# Side-chain changes in a minibinder against bleomycin resistance protein

The target was a bacterial bleomycin resistance protein.

Target sequence: MERVVPVLQIDDYQQACDFYVKGLGFSIEFEHRHEPGFPVFLGIRKGDLYFHLSEHGKGHVGTEVYVFVDDIQAWYERCQANGIATETPPEPKPWGNTDMPLKDPFRNLLRFSQTGTHEGQNTPNKDA

Starting binder sequence: GISMKEILTKEQLLVIHDILSVVYGGDEEARARLAAVSDEEIDEILDGLQELAENANNESEGEFYQMLYAMLAAVREARQ

Here is the predicted structure of the unmutated complex.
């Protein structure tokens, strides 16, 4: 299966772990740090979702990624259970997807989306 | 699997830190340090990264080593 590995910039190791590992349920597959006090680089995975997290980008502006998921309601319930505030609850869109934008602590936006949750007019070009 | 600290010296690990800081952070101090690393040292690090990738603890870690190899090899290539 073809795949892409987005890199999200982070500012703090513990905040990243609290959000992505404890909050969202990702596992760390590797982490690299030259010495204590140096920036960390992480590989994190949850099922087919795989990201790199980098502490090396001082002054970064953040990245937005589309995250297509099988069960957006389950993601929302996990966020609620772990005290993670989503920008909206899962919200139906005119094109037949349900979306839930989620900001991490570092200006990154994870736009969770489940396709085909209801009948839409036309699907926007989400395969670009 | 084996670890980076078992294969790379502390000075070589700093090169890994610097390449990540350049690529993801645009760090000018890291760029200057990286530019001062000899071709011979880069080649030794590339050999080490290849061994690390072949003996990584998991697939994701191996891919990370391959990514580092590609980044550093591009630096080496640009010097020609």
């Amino acid at each position: 299966m073809e795949r892409v590995v987005p890199v999200l910039q982070i500012d703090d190791y513990q905040q990243a772990c609290d959000f992505y590992v404890k909050g969202l349920g990702f596992s760390i597959e590797f982490e690299h740090r030259h010495e204590p006090g140096f920036p960390v680089f992480l590989g994190i995975r949850k099922g087919d979702l795989y990201f790199h997290l980098s502490e090396h980008g001082k002054g970064h502006v953040g990245t937005e990624v589309y995250v297509f998921v099988d069960d957006i309601q389950a993601w929302y319930e996990r966020c609620q259970a772990n005290g993670i505030a989503t920008e909206t609850p899962p919200e139906p869109k005119p094109w037949g997807n349900t979306d839930m934008p989620l900001k991490d602590p570092f200006r990154n936006l994870l736009r969770f989306s489940q396709t085909g949750t209801h009948e839409g007019q036309n699907t926007p070009n989400k395969d670009a | 699997g084996i670890s980076m600290k078992e294969i790379l010296t502390k000075e070589q690990l700093l090169v890994i830190h610097d390449i990540l800081s350049v690529v993801y952070g645009g760090d000018e101090e890291a760029r200057a340090r990286l530019a001062a690393v000899s071709d011979e040292e880069i080649d030794e690090i590339l050999d080490g990264l290849q061994e690390l990738a072949e003996n990584a603890n998991n697939e994701s870690e191996g891919e990370f080593y391959q990514m580092l190899y590609a980044m550093l090899a591009a630096v080496r290539e640009a010097r020609q």

All structures and effects on binding described here are a prediction model's estimates, presumably reasonable but never measured.

## 1. K10R/F64E

K10R/F64E was predicted to reduce affinity greatly relative to the starting design, which remained the parent (the best design so far). Binder K10 had formed a salt bridge with target E35, and binder F64, in helix 4, had rested against target F30, H32 and F41. The variant could not be placed reliably. Burying a carboxylate among those rings was probably costlier than exchanging one positive side chain for another.

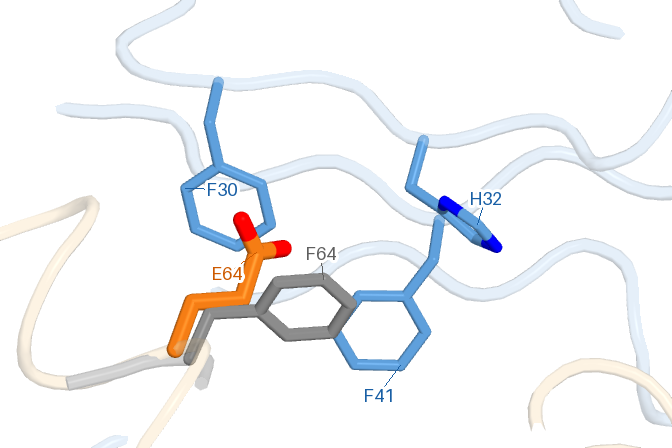
F64E is laid onto the parent's pose, with the old side chain gray, the new one orange and target F30, H32 and F41 blue. The close-ups each come from a single predicted structure, whose polar contacts are dashed; some don't hold up in repeat predictions, and the text doesn't count them.

## 2. E59D/S60T/E61Y

The E59D/S60T/E61Y variant was expected to bind less avidly than the parent and was dropped. In helix 4, binder S60 had hydrogen-bonded to target E29 and R45. Threonine made neither bond, and binder N58 lost its bond to the target E29 backbone, which may explain the decline. Binder Y61 still met target F30, while position 59 had hardly been involved.

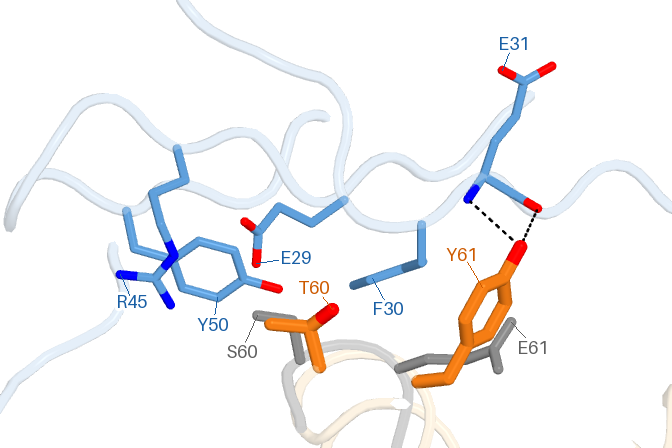
S60T/E61Y is shown with target E29, F30, E31, R45 and Y50.

## 3. K5E/L20A/M67L

K5E/L20A/M67L severely weakened predicted binding, and no dependable complex emerged. Binder L20, in helix 1, had covered target F41 and H56, and binder M67 had also met F41, whereas binder K5 only grazed target H34. Stripping nonpolar cover from F41 was a plausible cause.

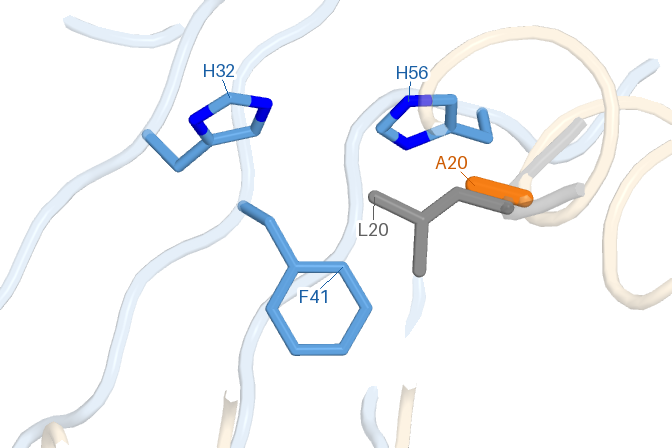
L20A is shown with target H32, F41 and H56.

## 4. H17L/L20D/S60P

H17L/L20D/S60P was evaluated for its effect on binding, and the prediction was strongly unfavorable. The variant's placement was uncertain, leaving only the old contacts as a guide. Binder H17 had lain against target H34, F38 and P39. L20D would put a charge beside target F41, and S60P removed the hydroxyl bonded to target E29 and R45.

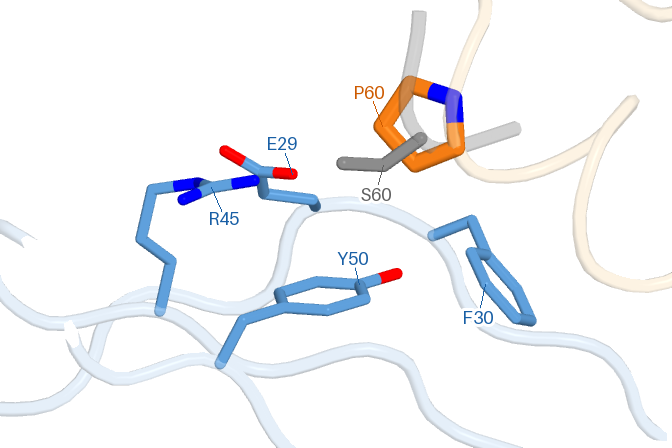
S60P is shown with target E29, F30, R45 and Y50.

## 5. S21T/E63S

S21T/E63S was predicted to render the binder less potent at binding than the parent. Binder position 21 stayed at the fringe of target H56 with either side chain. The likelier cause lay in helix 4, where binder E63 had formed a salt bridge with target R3 and the short, neutral serine found no lasting partner.

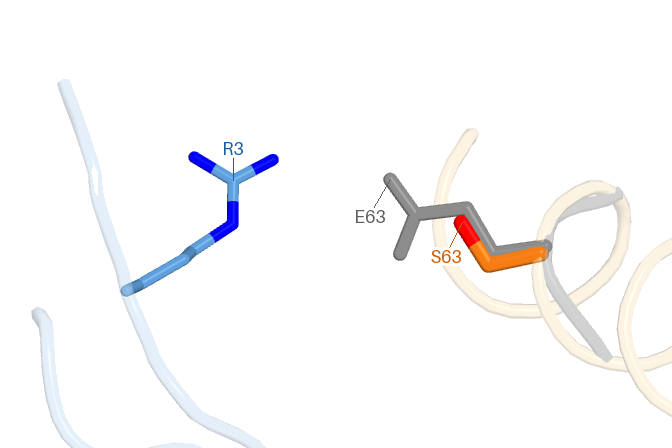
E63S is shown with target R3.

## 6. M4L/L14D/F64L

Following M4L/L14D/F64L, the target was expected to be bound worse than by the parent. Binder L4 preserved the contact with target H32. Binder D14 replaced packing on target H34 with hydrogen bonds, but brought its negative charge near target E35. Binder L64 still met target F30 and F41 but fell short of H32. Either repulsion or the missing ring could have been responsible.

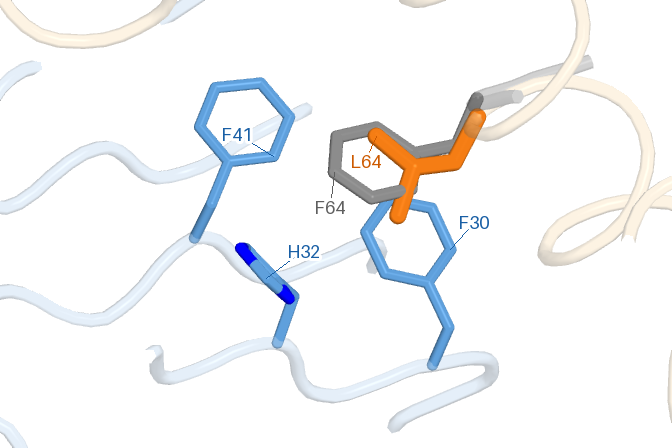
F64L is shown with target F30, H32 and F41.

## 7. S60D/E61D/F64Y

S60D/E61D/F64Y was modelled as strongly affinity-reducing. No reliable bound arrangement was found. In the parent's geometry, binder D60 would face the like charge of target E29, binder D61 would have less reach toward target F30, and binder Y64 would need room for a hydroxyl among the target's rings.

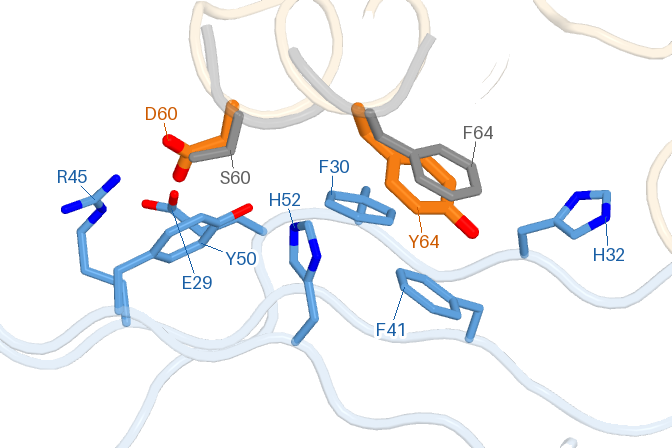
S60D/F64Y is laid onto the parent's pose beside target E29, F30, H32, F41, R45, Y50 and H52.

## 8. I16L/Y24F/E63F

The I16L/Y24F/E63F variant was predicted to bind less avidly than the parent. Binder F24 added target Q9 and H56 to its neighbors V7 and F41, but binder L16 slipped off target H32. E63F traded the salt bridge with target R3 for packing on target V5. Although binder E59 took over that bridge, binder S60 lost its bonds to target E29 and R45, and the losses apparently outweighed the gains.

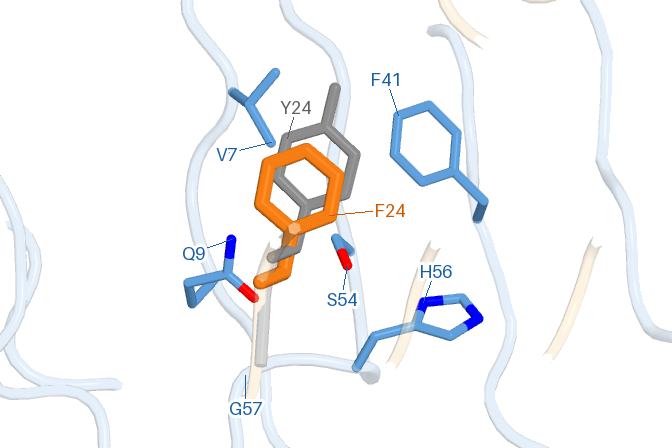
Y24F is shown with target V7, Q9, F41, S54, H56 and G57.

## 9. M4I/L20W/S21L

M4I/L20W/S21L weakened computed binding. Binder W20 retained target F41 and H56 and extended to H32, while binder I16 lost its own contact with that histidine, suggesting that the bulky indole crowded it. Binder positions 4 and 21 met the target much as before.

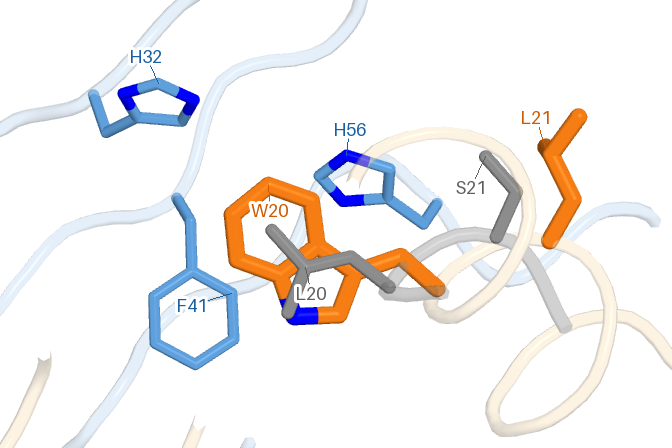
L20W/S21L is shown with target H32, F41 and H56.

## 10. H17D/E61L

For H17D/E61L, the predicted effect on binding was favorable, and the variant became the parent. In helix 1, binder D17 gave up the histidine's packing on target H34 and P39, kept F38 and gained a hydrogen bond to target H56. Binder L61 offered target F30 a nonpolar neighbor in place of a charged one. Either could have helped, despite binder I16 losing touch with target H32.

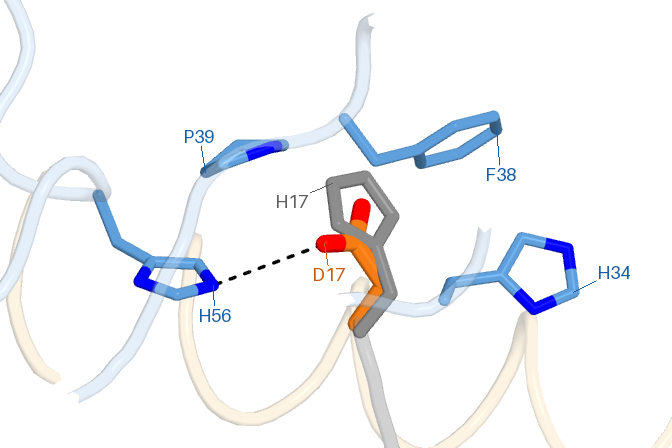
H17D is shown with target H34, F38, P39 and H56.

## 11. L13E/Q50E/S60Y

L13E/Q50E/S60Y was expected to make the binder more potent at binding, and all three changes were carried forward. Binder Y60 surrendered the serine's hydrogen bond to target E29 but spread its ring across target E29, F30, R45 and Y50, while binder N58 gained a bond to E29. This seemed the likeliest source of the gain, since binder position 13 stayed against target H34 and position 50, in helix 3, had no stable target contact.

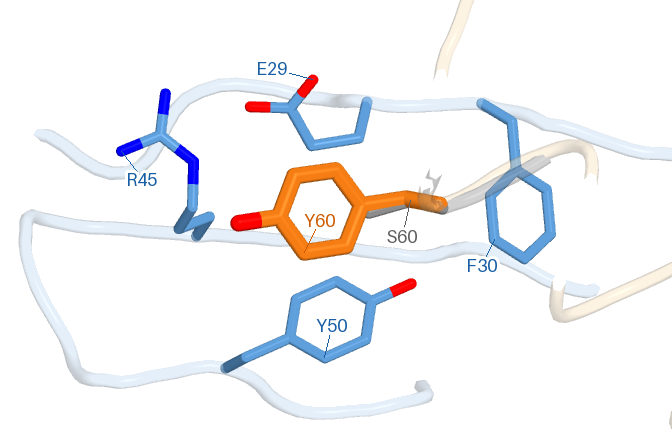
S60Y is shown with target E29, F30, R45 and Y50.

## 12. L14H/G25L/Y60R

Following L14H/G25L/Y60R, the target was predicted to be bound far worse than by the new parent. Binder R60 lost target F30 and R45 and placed a positive charge near target R3. Binder L25 touched target G57 but forfeited the glycine's backbone-to-backbone hydrogen bond with target H56. Both were plausible penalties, whereas binder H14 kept the leucine's contacts with target H34 and F38.

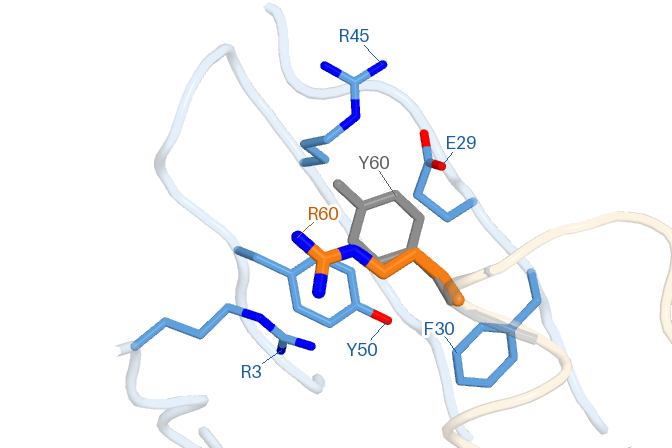
Y60R is shown with target R3, E29, F30, R45 and Y50.

## 13. E13A/Y24F/M67F

E13A/Y24F/M67F was computed to be strongly affinity-reducing. Binder A13 scarcely reached target H34, and binder F67 lost target F41, perhaps because a rigid ring could not follow methionine's flexible path. Binder F24 kept target V7 and F41 and gained backbone hydrogen bonding with target Q9 and H60, but no longer lay against H56.

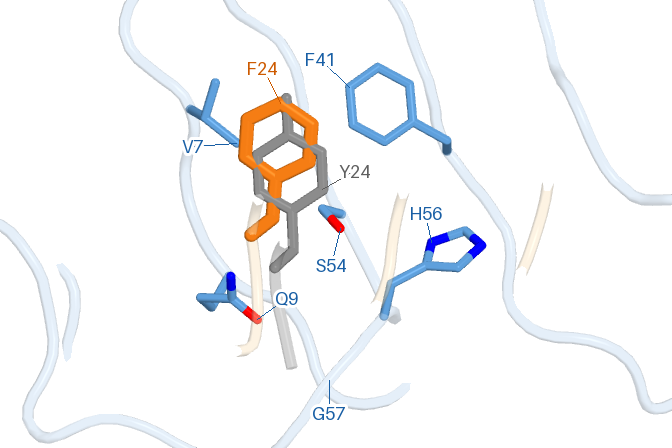
Y24F is shown with target V7, Q9, F41, S54, H56 and G57.

## 14. E13D/L20F/S21M

E13D/L20F/S21M improved predicted binding and gave the next parent. The shorter carboxylate of binder D13 hydrogen-bonded to target H32 and H34. Binder F20 set an aromatic ring against target F41 and H56, and binder M21 settled onto H56, which serine had only brushed. Binder M67 also gained target H52. Each of these helix 1 changes may have contributed.

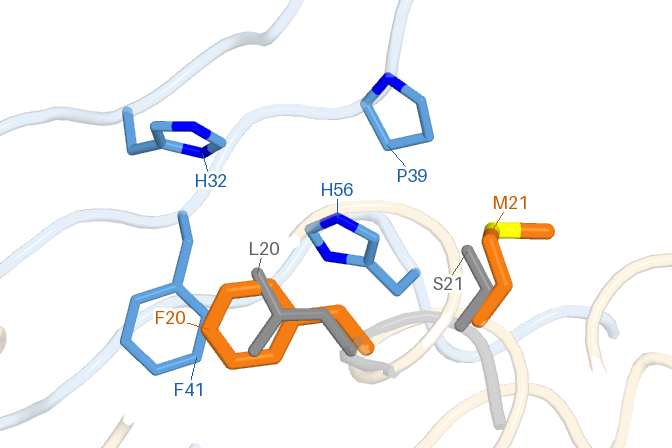
L20F/S21M is shown with target H32, P39, F41 and H56.

## 15. F20M/D27L/N58Y

The computed verdict on F20M/D27L/N58Y was strongly unfavorable. Loop residue N58 of the binder had hydrogen-bonded to both the backbone and side chain of target E29, whereas tyrosine merely leaned on it. Binder M20 added target H32 to its contacts, but binder F64 lost H32 and binder M67 lost target F41, suggesting that their shared packing was disturbed. D27L removed only a marginal contact with target K58.

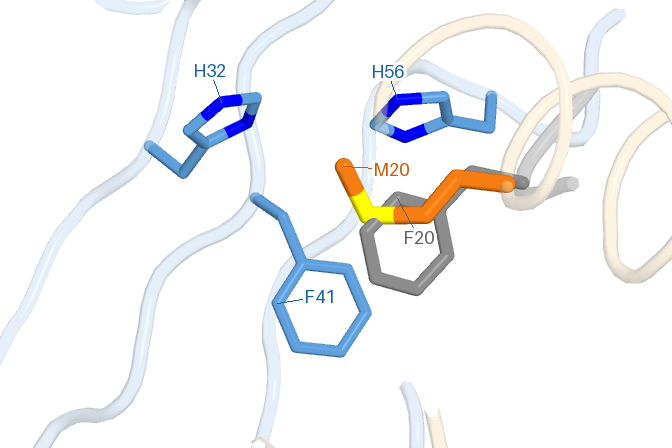
F20M is shown with target H32, F41 and H56.

## 16. M21H/D27A/E63K

M21H/D27A/E63K was predicted to leave the binder far less potent at binding. Reversing the charge at binder position 63 broke the salt bridge with target R3, and a substitute bridge from binder E59 apparently did not compensate. Binder N58 also lost a bond to target E29. Binder H21 kept target H56 and added P39, while binder A27 lost a faint contact with target K58.

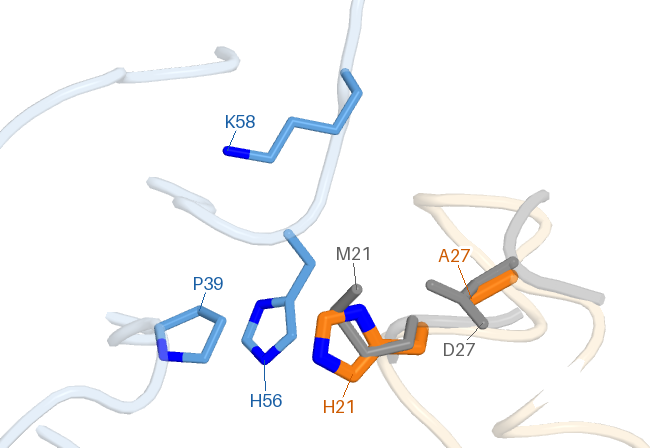
M21H/D27A is shown with target P39, H56 and K58.

## 17. M4L/F20Y

After M4L/F20Y, the target was expected to be bound much more weakly than by the parent. The contacts did not explain this: binder Y20 still met target F41 and H56, and binder L4 kept target H32 and added H34. Burial of the new hydroxyl was one possible cost.

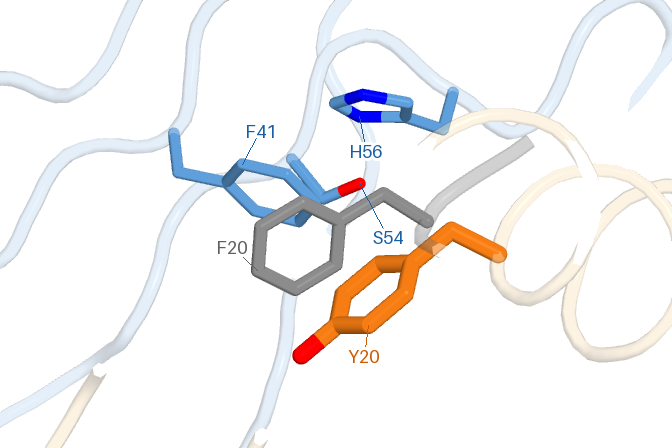
F20Y is shown with target F41, S54 and H56.

## 18. Y60R/M67F

Y60R/M67F was modelled as sharply affinity-reducing. Binder R60 again approached target R3 and lost the packing on target R45, consistent with a cation being unwelcome near these arginines. Binder F67 retained target H52 but again lost F41, so either change could have been responsible.

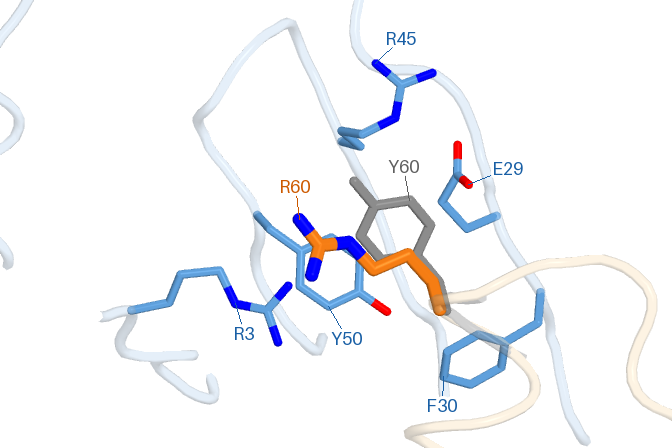
Y60R is shown with target R3, E29, F30, R45 and Y50.

## 19. D13N/I16V/L61A

The D13N/I16V/L61A variant was predicted to bind far less avidly than the parent. Binder N13 lost the hydrogen bonds to target H32 and H34, suggesting that they needed a carboxylate as well as a short side chain. In this parent, binder I16 had rested on target H32 and binder L61 on target F30; their smaller replacements hardly reached those rings.

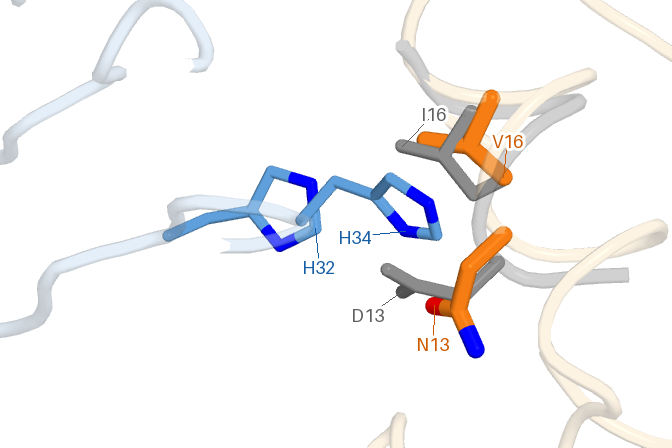
D13N/I16V is shown with target H32 and H34.

## The final design and the target's preferences

The best design came from round 14 and was predicted to bind far better than the start. It combined the changes from rounds 10, 11 and 14, amounting to L13D/H17D/L20F/S21M/Q50E/S60Y/E61L, and its interface was modelled with confidence.

Final binder sequence: GISMKEILTKEQDLVIDDIFMVVYGGDEEARARLAAVSDEEIDEILDGLEELAENANNEYLGEFYQMLYAMLAAVREARQ

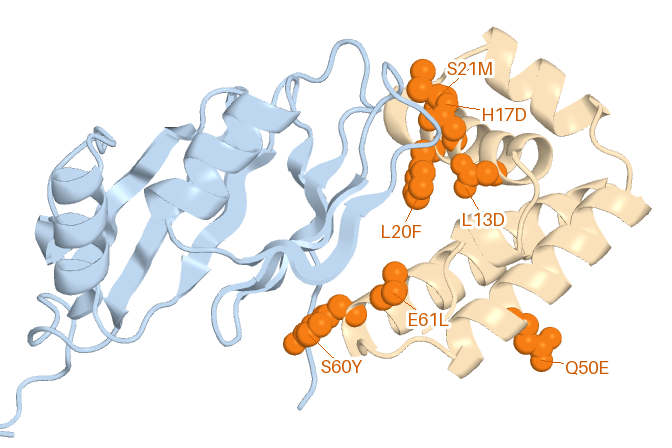
The final complex is shown with the target pale blue, the binder pale orange and the side chains that differ from the start as orange spheres.

Because every round combined changes, the preferences of individual positions remain inferences. The predictions favored nonpolar cover from helices 1 and 4 over target F30, H32 and F41, supplied by phenylalanine at binder positions 20 and 64, isoleucine at 16, leucine at 61 and methionine at 67. Binder Y24 and M21 extended this cover over target H56, and binder L14 lay on target H34 and F38.

Around that center, the predictions favored aspartates at binder positions 13 and 17 to bond with the target's histidines, glycine at 25 for the backbone bond to target H56, and asparagine at 58 to hold target E29. They also favored tyrosine at binder position 60 against target E29, R45 and Y50, and retained the salt bridges from binder E63 to target R3 and from binder K10 to target E35.

The disfavored variants suggested avoiding acids at binder positions 20 and 64, like charges near target R3, E29 or E35, and shortened side chains at binder positions 16, 20 and 61. Extra bulk was no general remedy, since variants with tryptophan or tyrosine at 20, tyrosine at 64 or phenylalanine at 67 were all predicted to bind more weakly than their parents.